The starting design was a helical minibinder of 91 residues, modelled against the strands and neighbouring loops of a GRAM domain-containing protein from Aliicoccus persicus. All structures and outcomes described here were computed, and none was measured in an experiment.

Target sequence: MDLTQYGKPLHRGSANVWKRGEPVRGKLYLLEQALIHQQEGHHLRSDTFIIELKDVESVSFKNFLGFIPNGLLIKTMDGEAHSLVVNRRKNWKEKIDTQRQTLKQL

Starting binder sequence: DPFARLLGMSDAELVAKAARMKEIFEAIGDPDEAQRAVLAFFGLDDSQQEDFFETAVALGIVLTAKERGDPRFPRFVADLREILRERIAAQ

This is the structural model for those sequences.
């Protein structure tokens, strides 16, 4: 996949996507126009998920398993929610929300 | 090496360590302070937070699976041990 279609990379880090009671390990990339999770050890398109930032309704904290303060909940305008587990979630939320606001000014 | 110490523990000892981690997170209201205390409990410092990230997640999953009687518990313990081996190999 050519990630440059979503702009330049702004931030990256290890992240899990929490699906059906299981972590999907990988890397999370914040690009100018999207958040992209690329599953570790896989490069197939089916192992990558993309959230376009224009479609994000909210980014909020949700403690992983109720007690680990590293969960992010990303709600999209279509009503879907994506559970992410990241290191330094305050930094991730700030960067995502800052870029969302930048896009709204365009 | 803290990761080697964890890898050498029994399943029951790993669950006990995960339970202590949970107690620390629940006892300390400030998330940043709680994270530092958890790292210190495992013999790590703040600069190693990224190195411990996946281990902490895996410990939480193992504990929760044990508490709930989840039949995937043995697989989650195996996953935790693989993460520990990855961390040791990366050093």
């Amino acid at each position: 996949m050519d990630l440059t279609q979503y702009g330049k990379p702004l931030h990256r880090g290890s992240a899990n996507v929490w699906k059906r009671g299981e972590p999907v390990r990988g890397k999370l990339y914040l690009l100018e126009q999207a958040l992209i999770h690329q599953q570790e050890g896989h490069h197939l398109r089916s192992d990558t998920f993309i959230i376009e930032l224009k479609d994000v309704e909210s980014v909020s904290f949700k403690n992983f398993l109720g007690f680990i303060p590293n969960g992010l909940l990303i709600k999209t305008m279509d009503g879907e929610a994506h559970s992410l587990v990241v290191n330094r979630r305050k930094n991730w939320k700030e960067k995502i929300d800052t870029q969302r606001q930048t896009l709204k000014q365009l | 090496d803290p990761f080697a110490r964890l890898l050498g523990m029994s399943d029951a000892e790993l669950v006990a360590k995960a339970a202590r981690m949970k107690e620390i997170f629940e006892a300390i209201g400030d998330p940043d302070e709680a994270q530092r205390a958890v790292l210190a409990f495992f013999g790590l410092d703040d600069s190693q937070q990224e190195d411990f990230f996946e281990t902490a997640v895996a410990l939480g999953i193992v504990l929760t699976a044990k508490e709930r009687g989840d039949p995937r518990f043995p697989r989650f313990v195996a996953d935790l041990r693989e993460i520990l081996r990855e961390r040791i190999a990366a050093q």

Binder helix 4 ran through the middle of the interface, laying F53, V57 and I61 against the target while Q49 and E50 hydrogen-bonded to target N87. On one side, binder K22, F25 and P31 met a hydrophobic target loop containing F67, I68 and P69. The other side was charged: binder R72 and R75 paired with target E22, and binder E54 and E86 with target R25. Each round mutated the running best, initially this design, and was compared with it.

Round 1 made F53G in helix 4, where the phenylalanine had rested against target S14, V85, V86 and N87. The variant was expected to be a far weaker binder. Glycine only grazed target N70 and N87, and binder Q49 and E50 lost their original hydrogen bonds to N87, although E50 gained a backbone one. Removing the ring probably left a hollow in the interface, and glycine may also have loosened the helix.

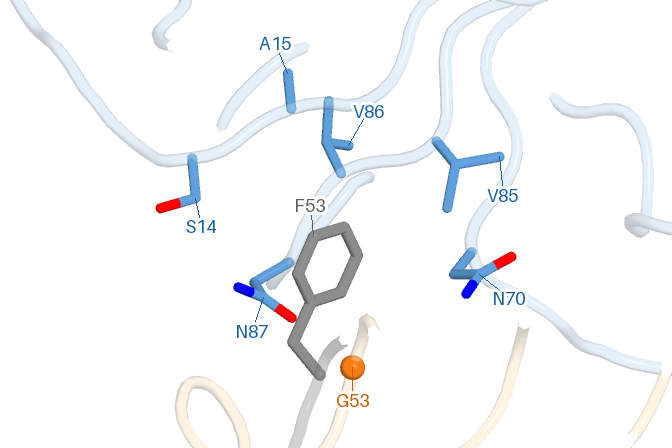
F53G near target S14, A15, N70, V85, V86 and N87, with the old side chain gray, the new one orange and target residues blue. In every panel, a dashed line is a polar contact in that particular model; only those that persist from model to model count as bonds in the text.

Round 2 tried K22R/R75Y. The lysine in helix 2 had lain against target F67, and the arginine in helix 5 had formed a salt bridge with target E22. Together the mutations were predicted to be strongly deleterious. Binder R22 still reached F67, but Y75 found no lasting partner. The lost charge pair is a plausible cause, though neither mutation was tested alone.

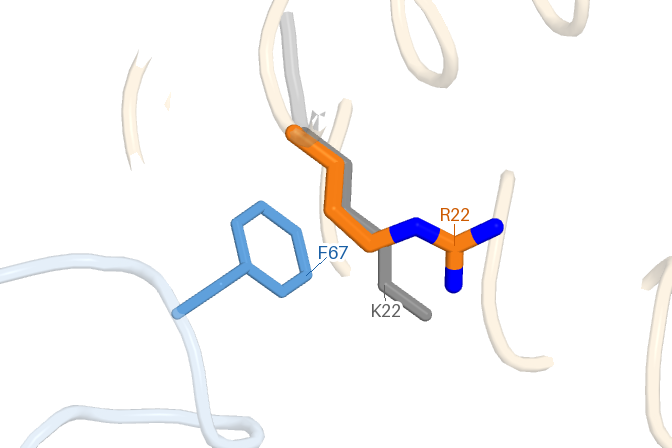
K22R beside target F67.

In round 3, Q49S/E54M changed helix 4. Binder Q49 had hydrogen-bonded to target N87, while E54 had paired with target R25 close to the like charge of target E40. The combination was predicted to be neutral and was not kept. Serine bonded to target N87 and R88, methionine leaned on target S14 and R25, and binder D46 gained a salt bridge to R88. These gains may have offset the lost pairing with R25.

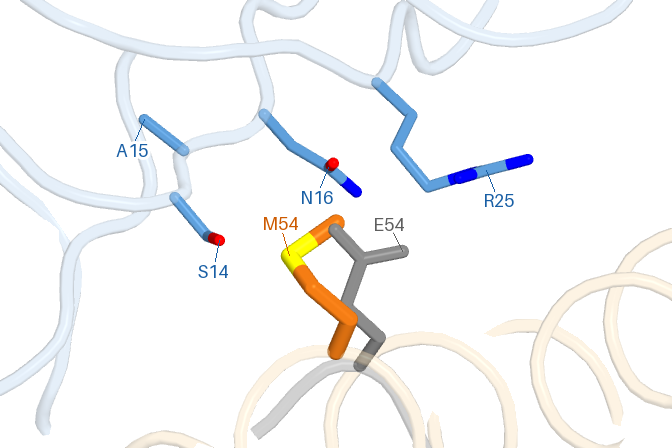
E54M with target S14, A15, N16 and R25.

Round 4, E54D/R75S, altered the binder's salt-bridge partners for target R25 and E22, respectively. It was expected to reduce affinity sharply. Aspartate preserved the bridge to R25 and remained near target E40, whereas serine made no consistent contact. Suspicion therefore falls on the loss of the long, positive arginine, although the shorter acid could have contributed.

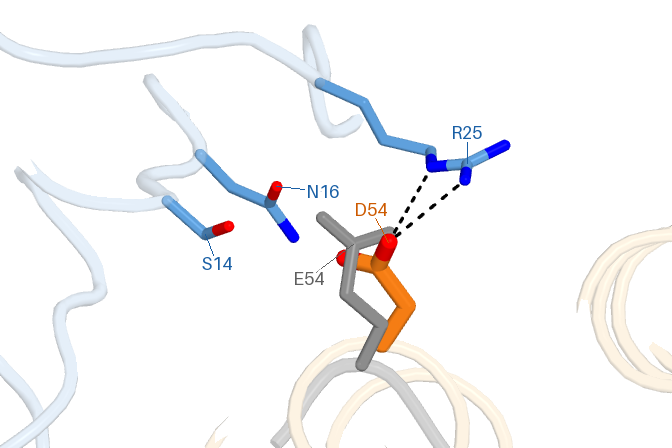
E54D with target S14, N16 and R25.

Round 5 introduced K22Y alone, replacing the lysine that lay along target F67. This was a much poorer predicted binder. Tyrosine kept that contact and binder L63 joined it, but binder F25 lost F67, P31 lost target P69, and Q49 lost its bond to target N87. The bulky ring seems to have disturbed the fit around the loop, at a cost that new hydrogen bonds elsewhere did not repay.

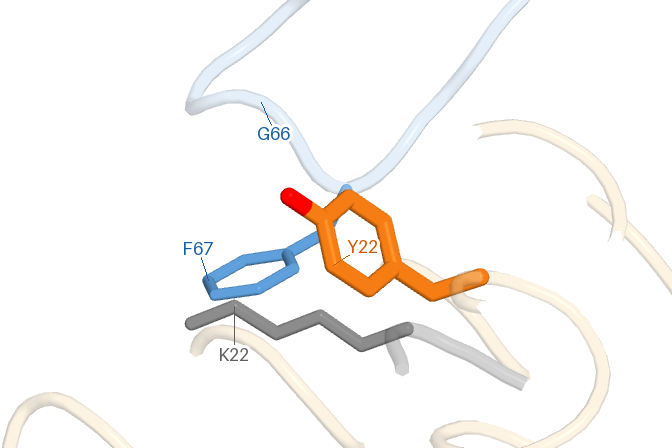
K22Y beside target G66 and F67.

Round 6 made I28T in a binder loop, at a residue with no persistent target contact. The mutation was expected to enhance affinity, and the variant became the running best. Threonine did not engage the target either, so its contacts do not explain the gain. A smaller, more polar residue might favor a useful loop conformation, but that is conjecture.

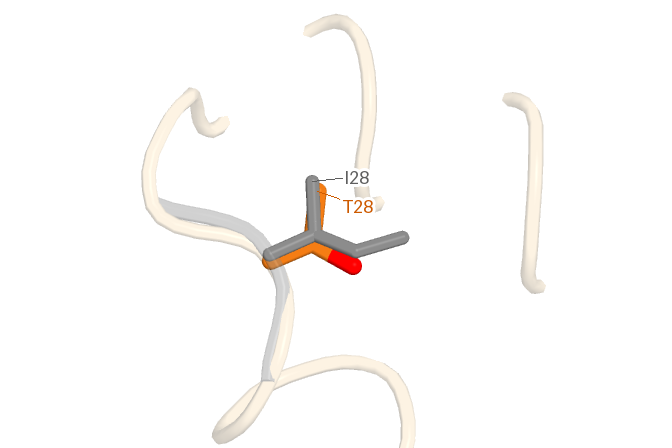
I28T, with no target residue near enough to be drawn.

With T28 carried forward, round 7 tested V57F in helix 4, where valine had touched target F64. The result was expected to be a weaker binder. Phenylalanine spread across target N16, W18, P23, F64 and V85, but binder F53 lost target N70 and V85, and binder F25 lost target I68. The larger side chain apparently won its contacts by crowding out its neighbours.

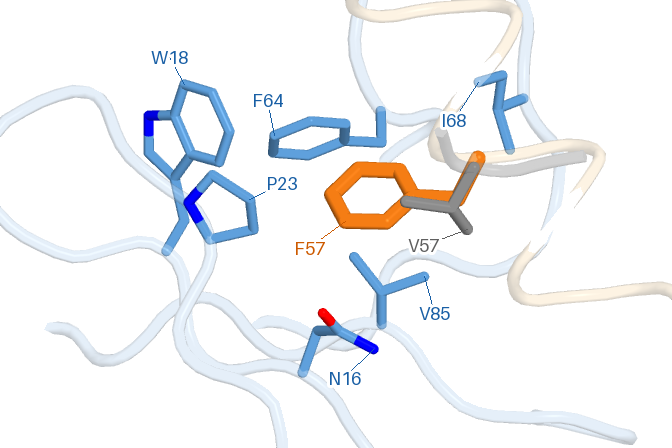
V57F among target N16, W18, P23, F64, I68 and V85.

Round 8 turned to helix 5 with R72Q. The arginine had made a salt bridge to target E22 and a hydrogen bond to the backbone of target G21. The change was predicted to be deleterious. Glutamine held neither interaction, presumably because it lacks both the charge and the reach of arginine.

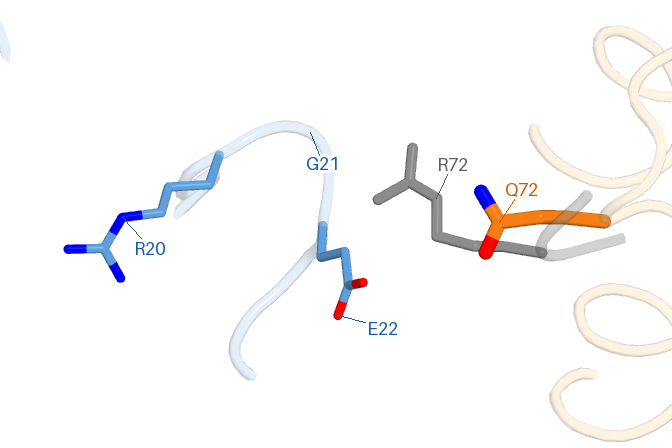
R72Q near target R20, G21 and E22.

Round 9 combined adjacent mutations as F53Y/E54D. The phenylalanine had contacted target S14, N70, V85, V86 and N87, and the glutamate had paired with target R25. A large reduction in affinity was expected. Tyrosine covered much the same patch, exchanging N70 for A15, and aspartate kept the salt bridge, while binder Q35 slipped off target P69. These modest shifts explain little. The added hydroxyl or the shorter acid may have fitted poorly, but their effects cannot be separated.

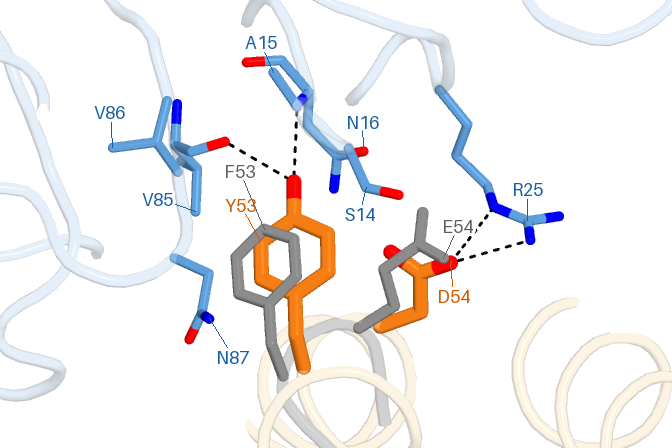
F53Y/E54D with target S14, A15, N16, R25, V85, V86 and N87.

In round 10, K22Y/F53T replaced both the lysine on target F67 and the ring lying over target V85 and its neighbours. The variant was a far poorer predicted binder. It could not be placed reliably on the target, leaving no new contacts to interpret. K22Y had already been unfavorable alone, and a small, branched threonine was unlikely to fill the space of phenylalanine.

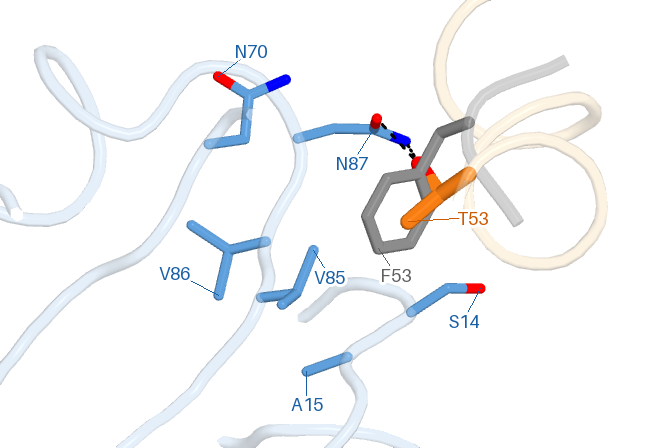
F53T with target S14, A15, N70, V85, V86 and N87.

Round 11 tried K22E/E86D, reversing the charge beside target F67 and shortening the helix 5 acid that paired with target R25. The pair was predicted to be highly deleterious. The new glutamate still touched F67, but binder D86 only brushed target R25 and H42, and binder F25 lost target I68. Aspartate was probably too short to hold the bridge, though the charge reversal could also account for the result.

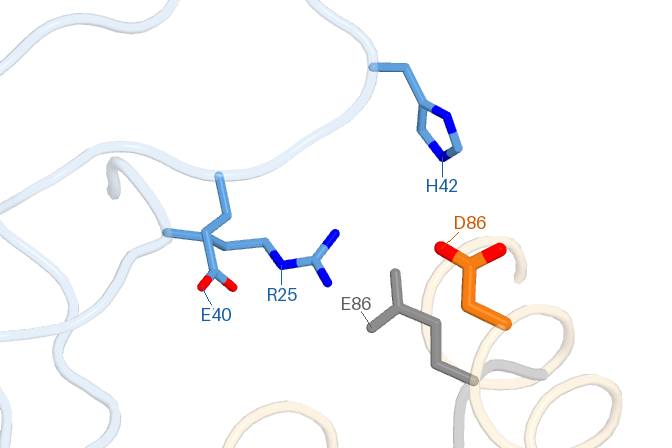
E86D near target R25, E40 and H42.

Round 12 made F25M in helix 2, where the ring had nestled against target F67, I68 and P69. This was expected to reduce affinity. Methionine reached the same residues, although binder Q35 no longer touched P69. A flat, rigid ring probably supports this hydrophobic loop better than a flexible chain with the same neighbours.

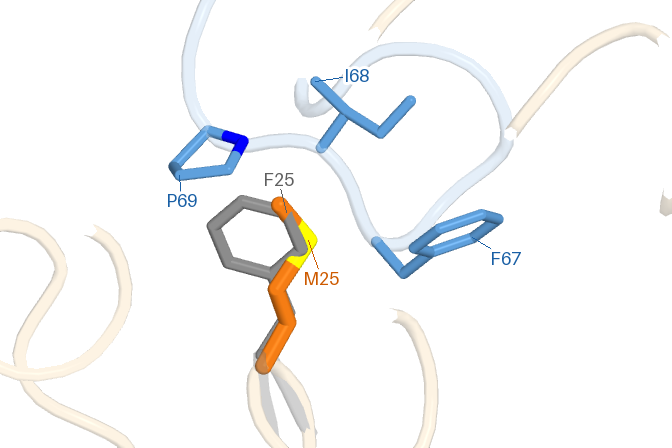
F25M against target F67, I68 and P69.

Round 13 tested E26D/E50Y. Binder E26 had only skimmed target F67, whereas E50 had lain against target N87 and hydrogen-bonded to it. The variant was expected to be a much weaker binder. Aspartate remained marginal, tyrosine scarcely reached N87, and binder Q35 and F53 both lost contact with target N70. Losing the polar link to N87 seems the likelier cause, but aspartate could also have destabilized helix 2.

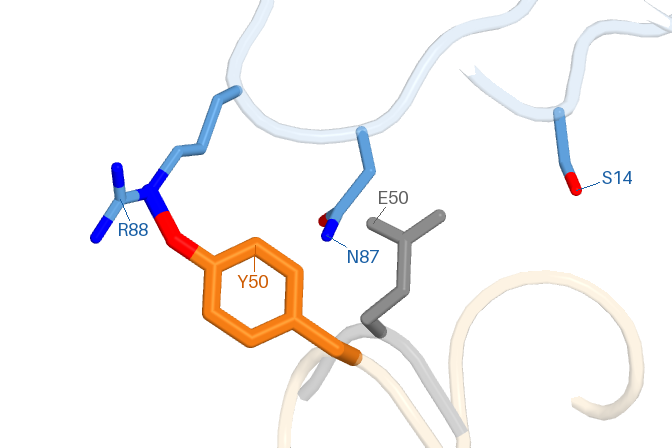
E50Y near target S14, N87 and R88.

Round 14 took K22E by itself, again replacing the lysine next to target F67. On its own it was predicted to be severely deleterious, and no dependable binding arrangement emerged. This mutation could thus have been enough to explain round 11. Given the tyrosine result as well, the site may prefer a slender, positive side chain, although lysine's contacts showed no acidic target partner to explain a need for charge.

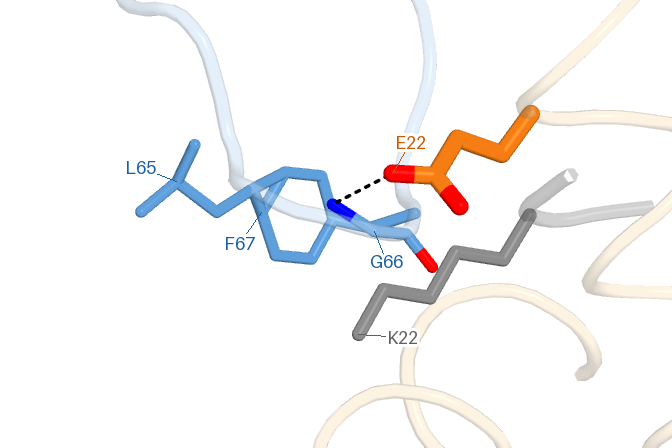
K22E with target L65, G66 and F67.

Round 15 made R75L, exchanging an arginine paired with target E22 for a hydrophobic residue. The outcome was a much poorer predicted binder. Leucine had no stable contact with the target, just as tyrosine and serine had none. Because this mutation stood alone, and leucine generally suits helices, it gave the clearest reason to think the salt bridge mattered.

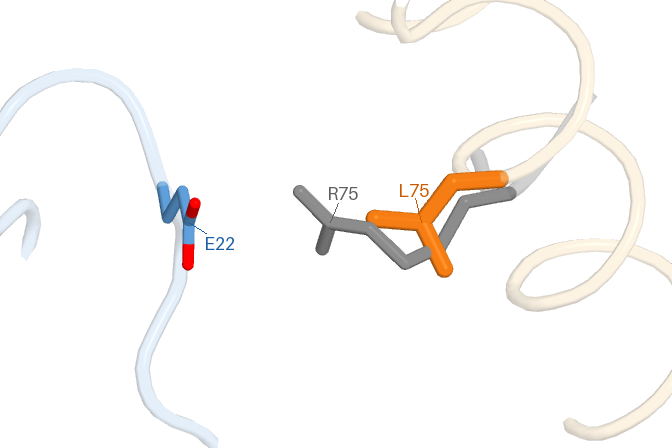
R75L beside target E22.

In round 16, R72N replaced the arginine that reached target E22 and the backbone of target G21. The variant was expected to be a weaker binder. Like glutamine, asparagine failed to engage the target, suggesting again that a shorter, neutral amide cannot stand in for arginine here.

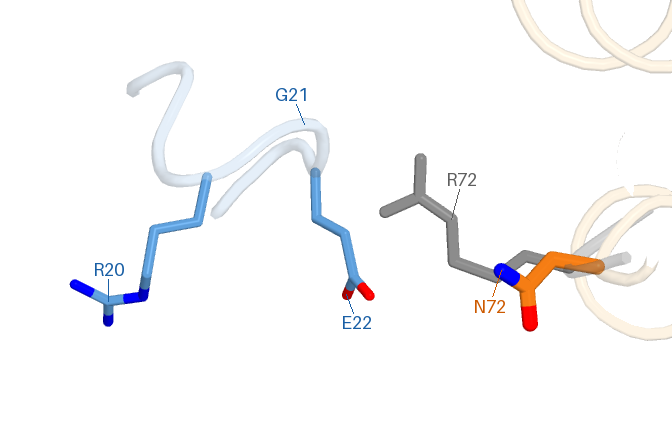
R72N near target R20, G21 and E22.

Round 17 introduced Q35F/A56L. The glutamine in helix 3 had touched target P69 and hydrogen-bonded to target N70, while the alanine in helix 4 had hardly reached target I68. The pair was predicted to be beneficial and joined T28 in the running best. Phenylalanine lay across I68, P69 and N70, and leucine settled against I68. Elsewhere, binder F53 traded target N70 for A15, and binder E54 gained a hydrogen bond to target N16. Fuller burial of the hydrophobic loop probably outweighed the lost glutamine bond, though neither mutation can be credited separately.

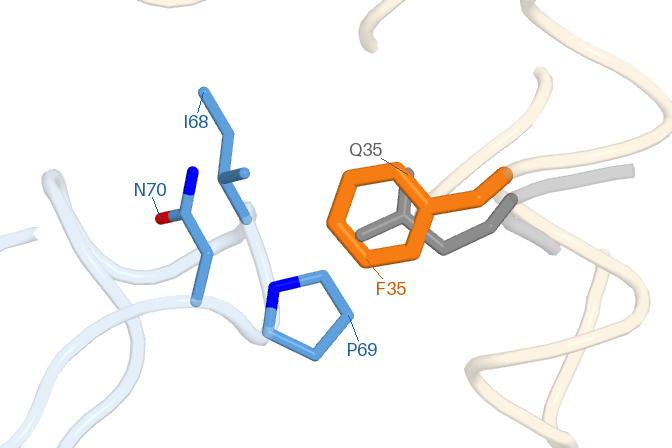
Q35F against target I68, P69 and N70.

Round 18 applied F25M/F76D to that design. Binder F25 had contacted target F67, I68 and P69, and F76 in helix 5 had rested on target E22. The mutations were expected to reduce affinity greatly, and the binder's position was too uncertain to assign contacts. Methionine had already been unfavorable in round 12, and aspartate may have added repulsion by bringing a negative charge next to target E22.

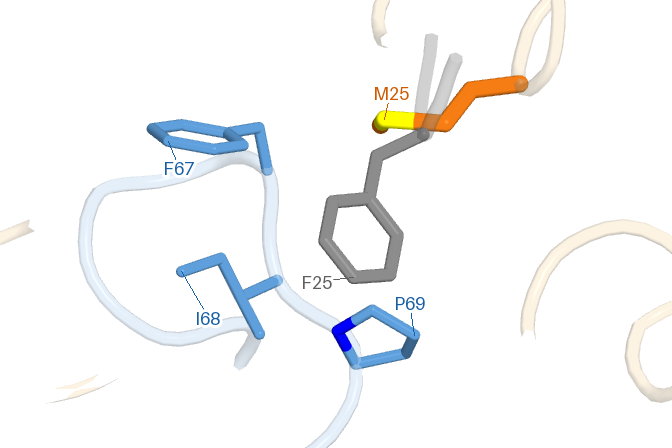
F25M with target F67, I68 and P69, the variant superimposed on the earlier design's pose.

The best design overall came from round 17 and carried I28T/Q35F/A56L. It was a far better predicted binder than the starting design, and its interface was modelled with confidence.

Final binder sequence: DPFARLLGMSDAELVAKAARMKEIFEATGDPDEAFRAVLAFFGLDDSQQEDFFETLVALGIVLTAKERGDPRFPRFVADLREILRERIAAQ

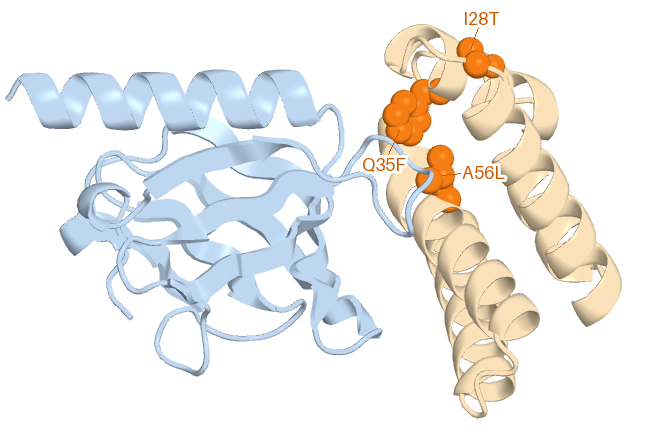
The final complex, with the target pale blue, the binder pale orange and the side chains of I28T/Q35F/A56L as orange spheres.

For this target, the predictions favor a well-fitted hydrophobic centre with matching charges beside it. On binder helix 4, that means phenylalanine at 53 over target S14 and V85 to N87, a compact valine at 57 against target F64, and probably a hydrogen-bonding glutamate at 50. Around the target's F67 to P69 loop, they favor lysine at binder position 22, phenylalanine at 25, and the added hydrophobic cover of F35 with L56. Threonine is preferred to isoleucine at binder position 28, for reasons the contacts do not reveal.

On the charged side, the predictions favor arginines at binder positions 72 and especially 75, facing target E22, and are consistent with keeping a full-length glutamate at 86 for target R25. Binder positions 49 and 54 tolerated serine and methionine together. The predictions argue against emptying position 53, crowding 57, trading the ring at 25 for methionine, putting tyrosine or glutamate at 22, neutralizing either arginine and, less certainly, placing an acid at 76.